Antibody contacts on the ABL-1 SH2 domain

The surface covered by this antibody Fv lies on the SH2 domain of the Caenorhabditis elegans tyrosine-protein kinase abl-1. It takes in the loops at both ends of the domain and parts of two helices, mixing nonpolar side chains with exposed backbone.

Target sequence: WYHGKISRSDSEAILGSGITGSFLVRESETSIGQYTISVRHDGRVFHYRINVDNTEKMFITQEVKFRTLGELVHHHSVHADGLICLLMYPA

Starting design: VH: QVQLQQSGPRLVRPSQTLSLTCAISGDSVSNLFVVWNWIRQSPSRGLEWLGYTMIFFGVRNDYAVSVKSRITVNPDTSRNQFTLQLNSVTPEDTALYYCARVGVGQALDYWGQGTLVTVSS VL: QSALTQPASVSGSPGQSITISCTGTSSDVRLILLLSWYQQHPDKAPKVLLYYATRRASGVSSRFSGSKSGNTASLTISGLQAEDQADYHCSSVLLFYRRVFGGGTKLTVL

Backbone model:
Amino acid sequence: WYHGKISRSDSEAILGSGITGSFLVRESETSIGQYTISVRHDGRVFHYRINVDNTEKMFITQEVKFRTLGELVHHHSVHADGLICLLMYPA
Amino acid sequence: QVQLQQSGPRLVRPSQTLSLTCAISGDSVSNLFVVWNWIRQSPSRGLEWLGYTMIFFGVRNDYAVSVKSRITVNPDTSRNQFTLQLNSVTPEDTALYYCARVGVGQALDYWGQGTLVTVSS
Amino acid sequence: QSALTQPASVSGSPGQSITISCTGTSSDVRLILLLSWYQQHPDKAPKVLLYYATRRASGVSSRFSGSKSGNTASLTISGLQAEDQADYHCSSVLLFYRRVFGGGTKLTVL
Repeated sequence: WYHGKISRSDSEAILGSGITGSFLVRESETSIGQYTISVRHDGRVFHYRINVDNTEKMFITQEVKFRTLGELVHHHSVHADGLICLLMYPA
Repeated sequence: QVQLQQSGPRLVRPSQTLSLTCAISGDSVSNLFVVWNWIRQSPSRGLEWLGYTMIFFGVRNDYAVSVKSRITVNPDTSRNQFTLQLNSVTPEDTALYYCARVGVGQALDYWGQGTLVTVSS
Repeated sequence: QSALTQPASVSGSPGQSITISCTGTSSDVRLILLLSWYQQHPDKAPKVLLYYATRRASGVSSRFSGSKSGNTASLTISGLQAEDQADYHCSSVLLFYRRVFGGGTKLTVL
């Protein structure tokens, strides 16, 4: 599910035959240390930037922040919290 | 440095269960960023993927269609290893068996040393 | 039949460049996007050379390069050396982490 540096279009191709909740995390090709969640929902792929604050905490929404990418992915596997759906199936 | 060390019997009789173990050092079987695989190699079929296990908020597995009815792959967090069980073996299961990790780039980045398993009477 | 097709053998002389192809048998774009290349010497486990079709794994010589076009990935070895004589495998990842391998290519250095 962790793909490193791949483009948005490649992430959409990888998820193109998945099911709702199929997801991956990719690294920005232009912004070092920035990650994006790509998730399939109802035949479409949605992209969410993983934000990092000045204390290096990671988040989708300001209300819930995490120390690690793994903790963020775990939380969003059971709570949508700003995502279109749960992160259910690692791709 | 990650290392995968294989162990298990090299001779198995037809209809018995083939059991192999892959011990991990330098990484954890519960590393949620990676996938743990079994692969076998024979002159007639080349490299053949058998199945995987991963710990991603619970144990997840899938297996190749050709062996799905006979195979089980299990992680063991207490011993930091994962295992292969292949039931009801026939001589066609004779092969060189590898464990391997999927890591960066969805590639098999670390491999065990291989275990040649012969299935014969 | 494998989902990935490789030539059975290729040969070249020291100092030359050779190319090994790996072609998907379906139009599934993941076959090429997630393709990786492996070198295997006799009685040794495979060793990863390239991933995402074109990116070199850590510690791999720049003599190894990859390309992709349409439904085909290619491994090119420049400045061929005797130690490059080995089997070369392509592999890819399909939906739900299911993995496939090409049939392998034996490289002979003349």

All structures and binding outcomes described here were computed, and none was measured in an experiment. Binder residues carry H: for the heavy chain or L: for the light chain, while target residues have no prefix, so H3 is a target histidine. Numbering runs sequentially along each chain.

The first mutant, L:Y52→L, ranked far lower than the starting design. In the second light-chain loop, the tyrosine had hydrogen-bonded to the side chain and backbone of H3 while resting against H3 and I6. Leucine offers neither a hydroxyl nor a ring, which may explain the drop, but the modelled complex was too uncertain to show its contacts.

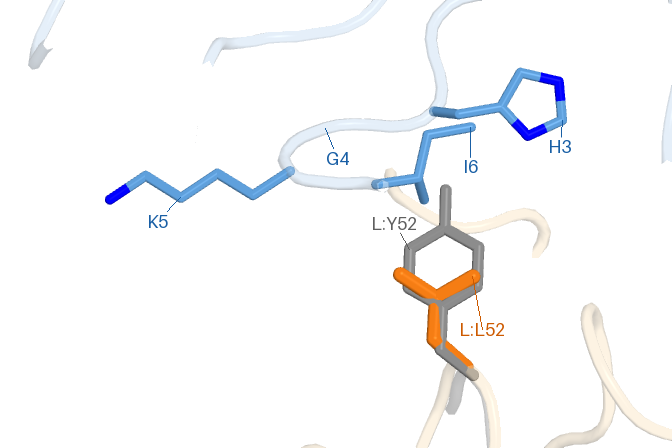
L:Y52→L is shown beside H3, G4, K5 and I6, with the old side chain gray, the new one orange and target residues blue. These views use one predicted model apiece and draw its polar contacts as dashes; only those that persist from model to model count as bonds in the text.

In the third light-chain loop, L:Y97→F was predicted to bind more weakly. Phenylalanine kept the tyrosine's contact with P90 and A91 but lost its hydrogen bond to the W1 backbone. Since the residues differ only by a hydroxyl, that bond probably mattered.

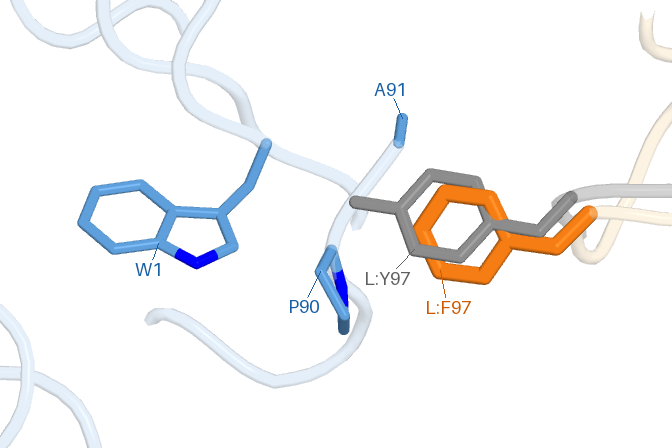
L:Y97→F is shown with target residues W1, P90 and A91.

L:Y52→V was expected to reduce affinity sharply. As with leucine, no reliable binding arrangement emerged. Hydrophobic character alone apparently could not replace the tyrosine's reach and hydrogen bonding at H3.

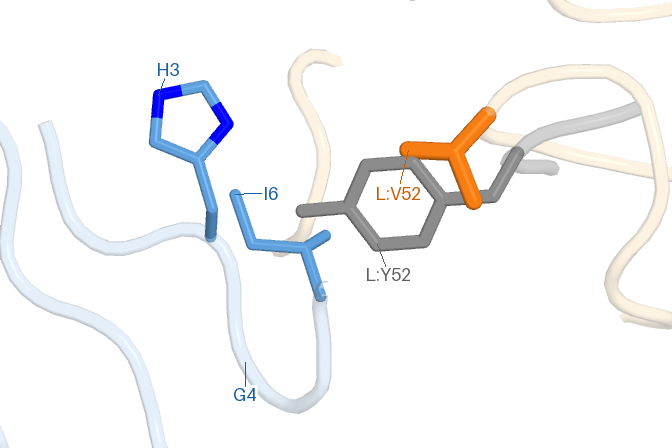
L:Y52→V appears beside target residues H3, G4 and I6.

Pairing H:L32→F with L:Y97→L gave a mutant that ranked lower. In the first heavy-chain loop, phenylalanine preserved the contacts with W1 and G70, along with the hydrogen bond from its own backbone to W1. Leucine at L:97 still met P90 and A91 but could not bond to the W1 backbone. That loss was a plausible cause, although neither swap was tested alone.

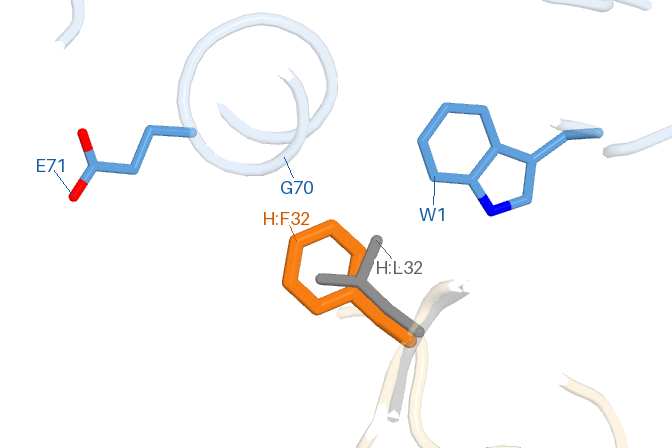
H:L32→F is shown with target residues W1, G70 and E71.

Together, H:R60→T and L:L95→S were predicted to be harmful. The arginine, in the second heavy-chain loop, had hydrogen-bonded to the M88 backbone, and the leucine, in the third light-chain loop, had lain against S17 and G18. Neither smaller replacement held a lasting contact. Elsewhere, L:V29 left A13, L:R30 lost its bond to the I14 backbone, L:F96 moved from I19 to G18 and S22, and H:F57 gained S77. With changes so widespread, the cost could not be assigned to either swap.

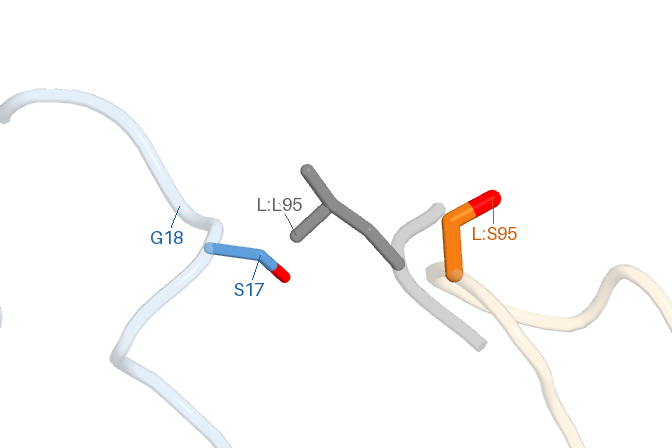
L:L95→S appears with target residues S17 and G18.

The mutant carrying H:L32→F and L:A57→P was expected to be a weaker binder. Phenylalanine retained the backbone hydrogen bond to W1 and the contact with G70, but no longer packed against W1. Position L:57, in the second light-chain loop, had no persistent contact before or after. Poorer packing or proline's restriction of the loop could have been responsible.

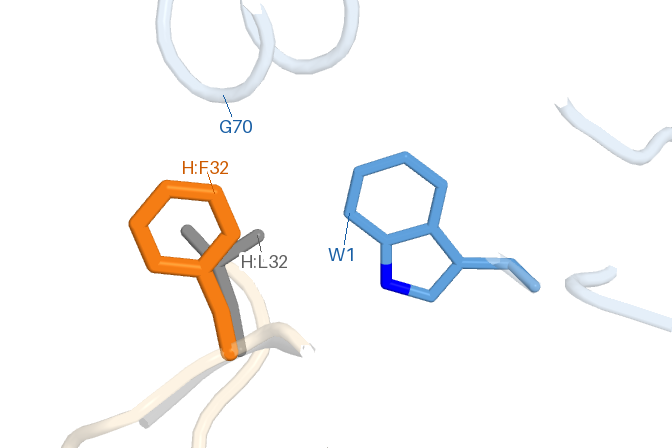
H:L32→F is drawn beside target residues W1 and G70.

L:L95→E was predicted to be harmless, ranking about level with the start, and was not kept. Glutamate gave up S17 and G18, while neighboring L:F96 gained G18, S22 and A91. The L:V29 contact with A13 disappeared, as did the bonds from L:R30 to the I14 backbone and from L:Y52 to the H3 backbone. The new aromatic packing may have offset these losses, making the leucine dispensable.

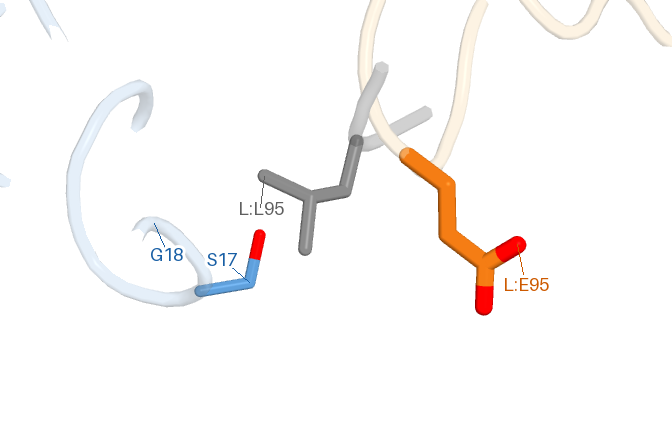
L:L95→E is shown with target residues S17 and G18.

Weaker binding was predicted for L:Y97→M. Methionine only grazed P90, losing the A91 contact and the bond to the W1 backbone. A flexible nonpolar chain seemed a poor substitute for a flat ring tipped with a hydroxyl.

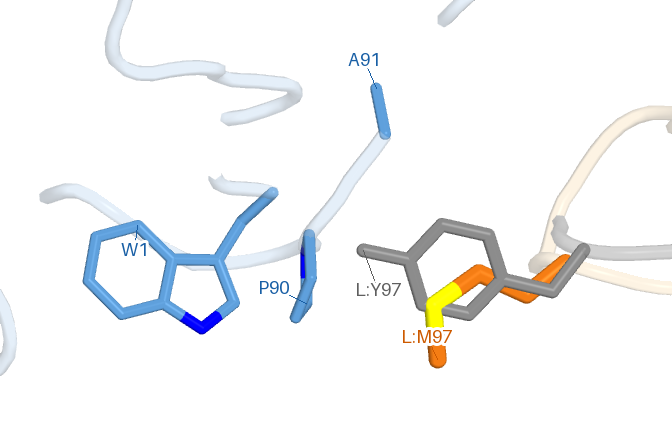
L:Y97→M appears beside target residues W1, P90 and A91.

In the third heavy-chain loop, H:Q106→T ranked lower. Glutamine had rested against H3, which threonine scarcely reached. The shorter, branched side chain probably could not span the gap to the target.

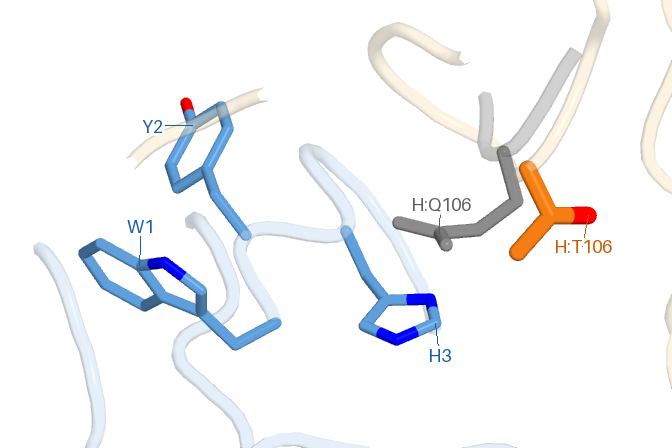
H:Q106→T is shown with target residues W1, Y2 and H3.

Combining L:L95→Y with L:Y97→I was expected to reduce affinity greatly. The binder could not be placed with confidence, so its new contacts were unknown. Isoleucine removed the hydroxyl that had bonded to W1, and tyrosine added bulk where leucine had met S17 and G18, but their separate effects remained unresolved.

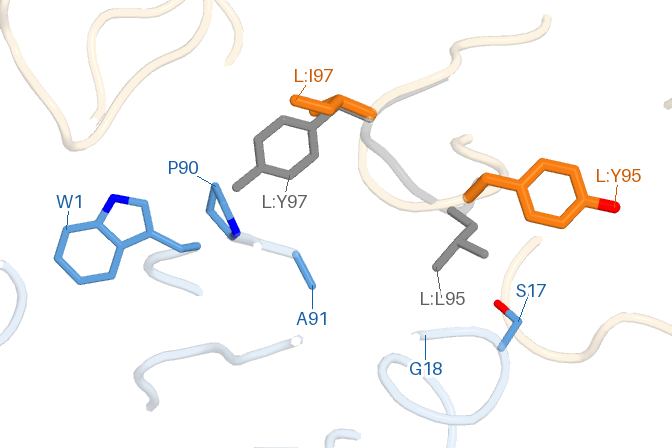
L:Y97→I and L:L95→Y are drawn with target residues W1, S17, G18, P90 and A91.

H:L32→F with H:Q106→F ranked far lower. Position H:32 kept its backbone hydrogen bond but lost its packing against W1 and G70, while the ring at H:106 touched H3 and A91. Every mutant containing H:L32→F had fared worse, which suggested that leucine fitted better, though a second swap was always present and could have caused the decline.

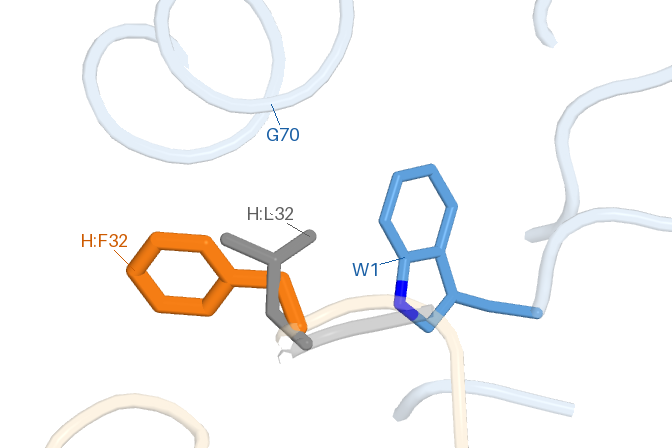
H:L32→F appears with target residues W1 and G70.

H:Q106→H was predicted to bind more tightly and replaced the start as the best design so far. Histidine exchanged glutamine's packing against H3 for a hydrogen bond to the A91 backbone. Its ring may hold a polar nitrogen at a suitable distance and angle, whereas threonine is shorter, glutamine is more flexible, and phenylalanine has no side-chain donor.

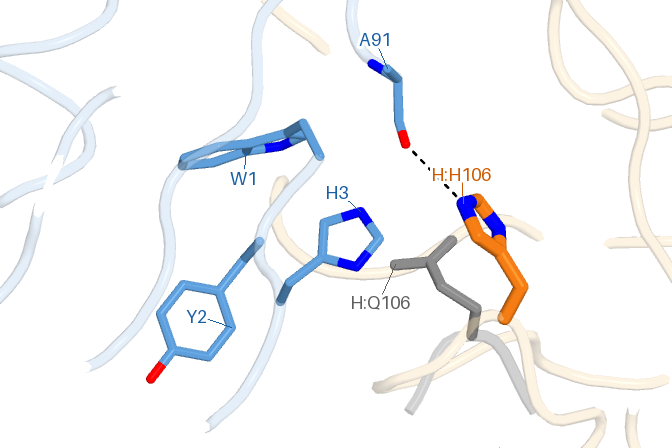
H:Q106→H is shown with target residues W1, Y2, H3 and A91.

Added to that design, H:F56→L and L:L33→I were expected to enhance affinity, and both were carried forward. In the second heavy-chain loop, phenylalanine had touched W1, F23, V73 and P90, of which leucine retained W1 and P90. In the first light-chain loop, the swap to isoleucine shifted contact from A13 to I14 on the same helix. H:V104 also lost contact with Y2. A better nonpolar fit may have outweighed the losses, but the contacts did not establish this or show which swap helped.

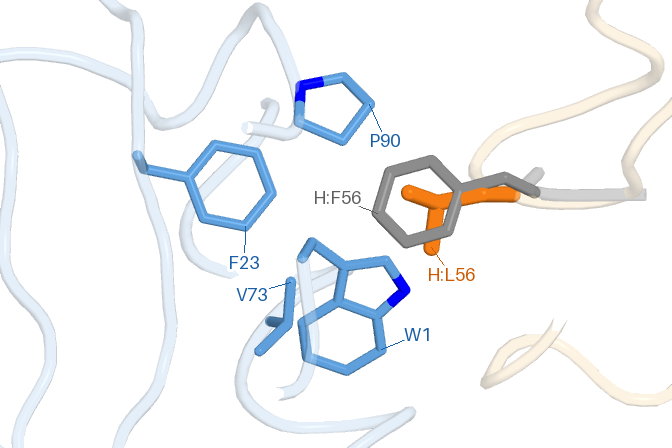
H:F56→L is drawn beside target residues W1, F23, V73 and P90.

L:R55→S ranked about the same as the best design so far and was not retained. Serine, in the second light-chain loop, lost arginine's hydrogen bond to the K5 backbone and made no lasting contact, while L:I33 gained D10. Either the bond contributed little, as is common near solvent, or the new packing compensated.

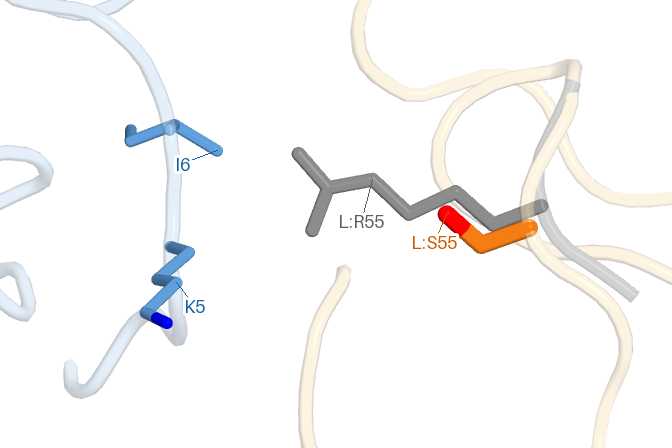
L:R55→S appears with target residues K5 and I6.

L:R30→G was predicted to be helpful and was kept. This arginine in the first light-chain loop had lain against I14 and bonded to its backbone. Glycine only brushed A13 and I14, but nearby L:I33 gained contact with D10. That contact had also appeared with L:R55→S without a net benefit, so it was an incomplete explanation. Removing a long side chain and freeing the backbone may have let the loop settle against the helix.

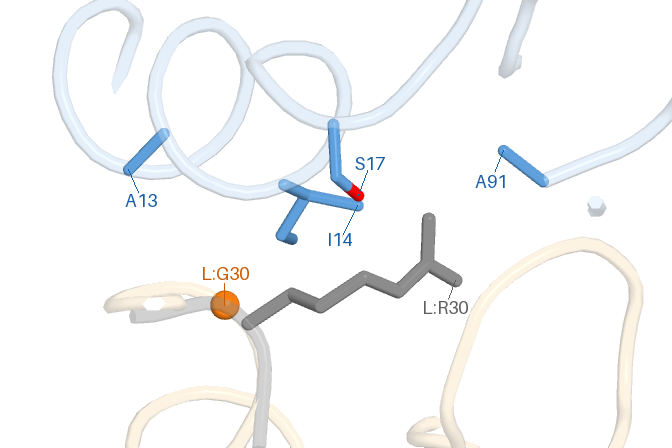
L:R30→G is shown with target residues A13, I14, S17 and A91.

The best design overall combined H:Q106→H, H:F56→L, L:L33→I and L:R30→G. It ranked far higher than the start, and its interface was modelled with confidence.

Final design: VH: QVQLQQSGPRLVRPSQTLSLTCAISGDSVSNLFVVWNWIRQSPSRGLEWLGYTMILFGVRNDYAVSVKSRITVNPDTSRNQFTLQLNSVTPEDTALYYCARVGVGHALDYWGQGTLVTVSS VL: QSALTQPASVSGSPGQSITISCTGTSSDVGLIILLSWYQQHPDKAPKVLLYYATRRASGVSSRFSGSKSGNTASLTISGLQAEDQADYHCSSVLLFYRRVFGGGTKLTVL

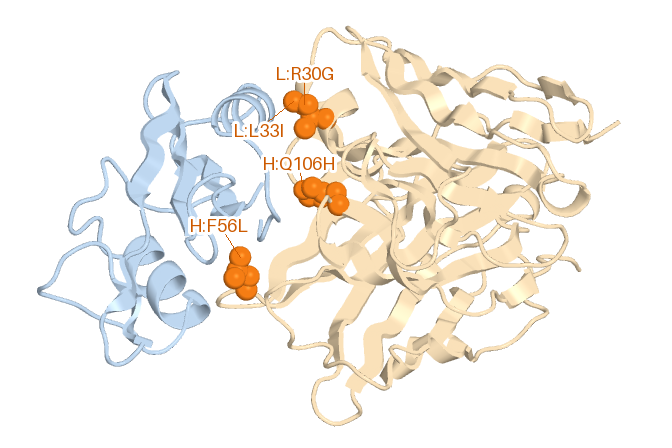
The whole final complex is shown with the target pale blue, the binder pale orange and the side chains that differ from the start as orange spheres.

On this target, the predictions favored rings that also form hydrogen bonds. In the final model, L:Y52 bonded to H3 and the G4 backbone while covering I6, L:Y97 bonded to the W1 backbone while covering P90 and A91, and H:H106 bonded to the A91 backbone. Because W1 and A91 are the ends of the modelled domain, their surroundings may differ in the full protein.

Around these bonds, the favored design placed nonpolar side chains: H:L32, H:F33 and H:L56 around W1, H:F57 against G70, V73 and H74, L:I33 and L:L34 against I14, and L:F96 against I19 and Y89. Several of these were never varied, so their roles rested on modelled contacts alone. Glycine was preferred to arginine at L:30, while L:55 tolerated serine and L:95 tolerated glutamate. The predictions argued against aliphatic replacements for L:Y52, removing the L:Y97 hydroxyl and shortening H:106 to threonine. Less certainly, since the evidence came from paired swaps, they also disfavored phenylalanine at H:32 or H:106 and threonine at H:60.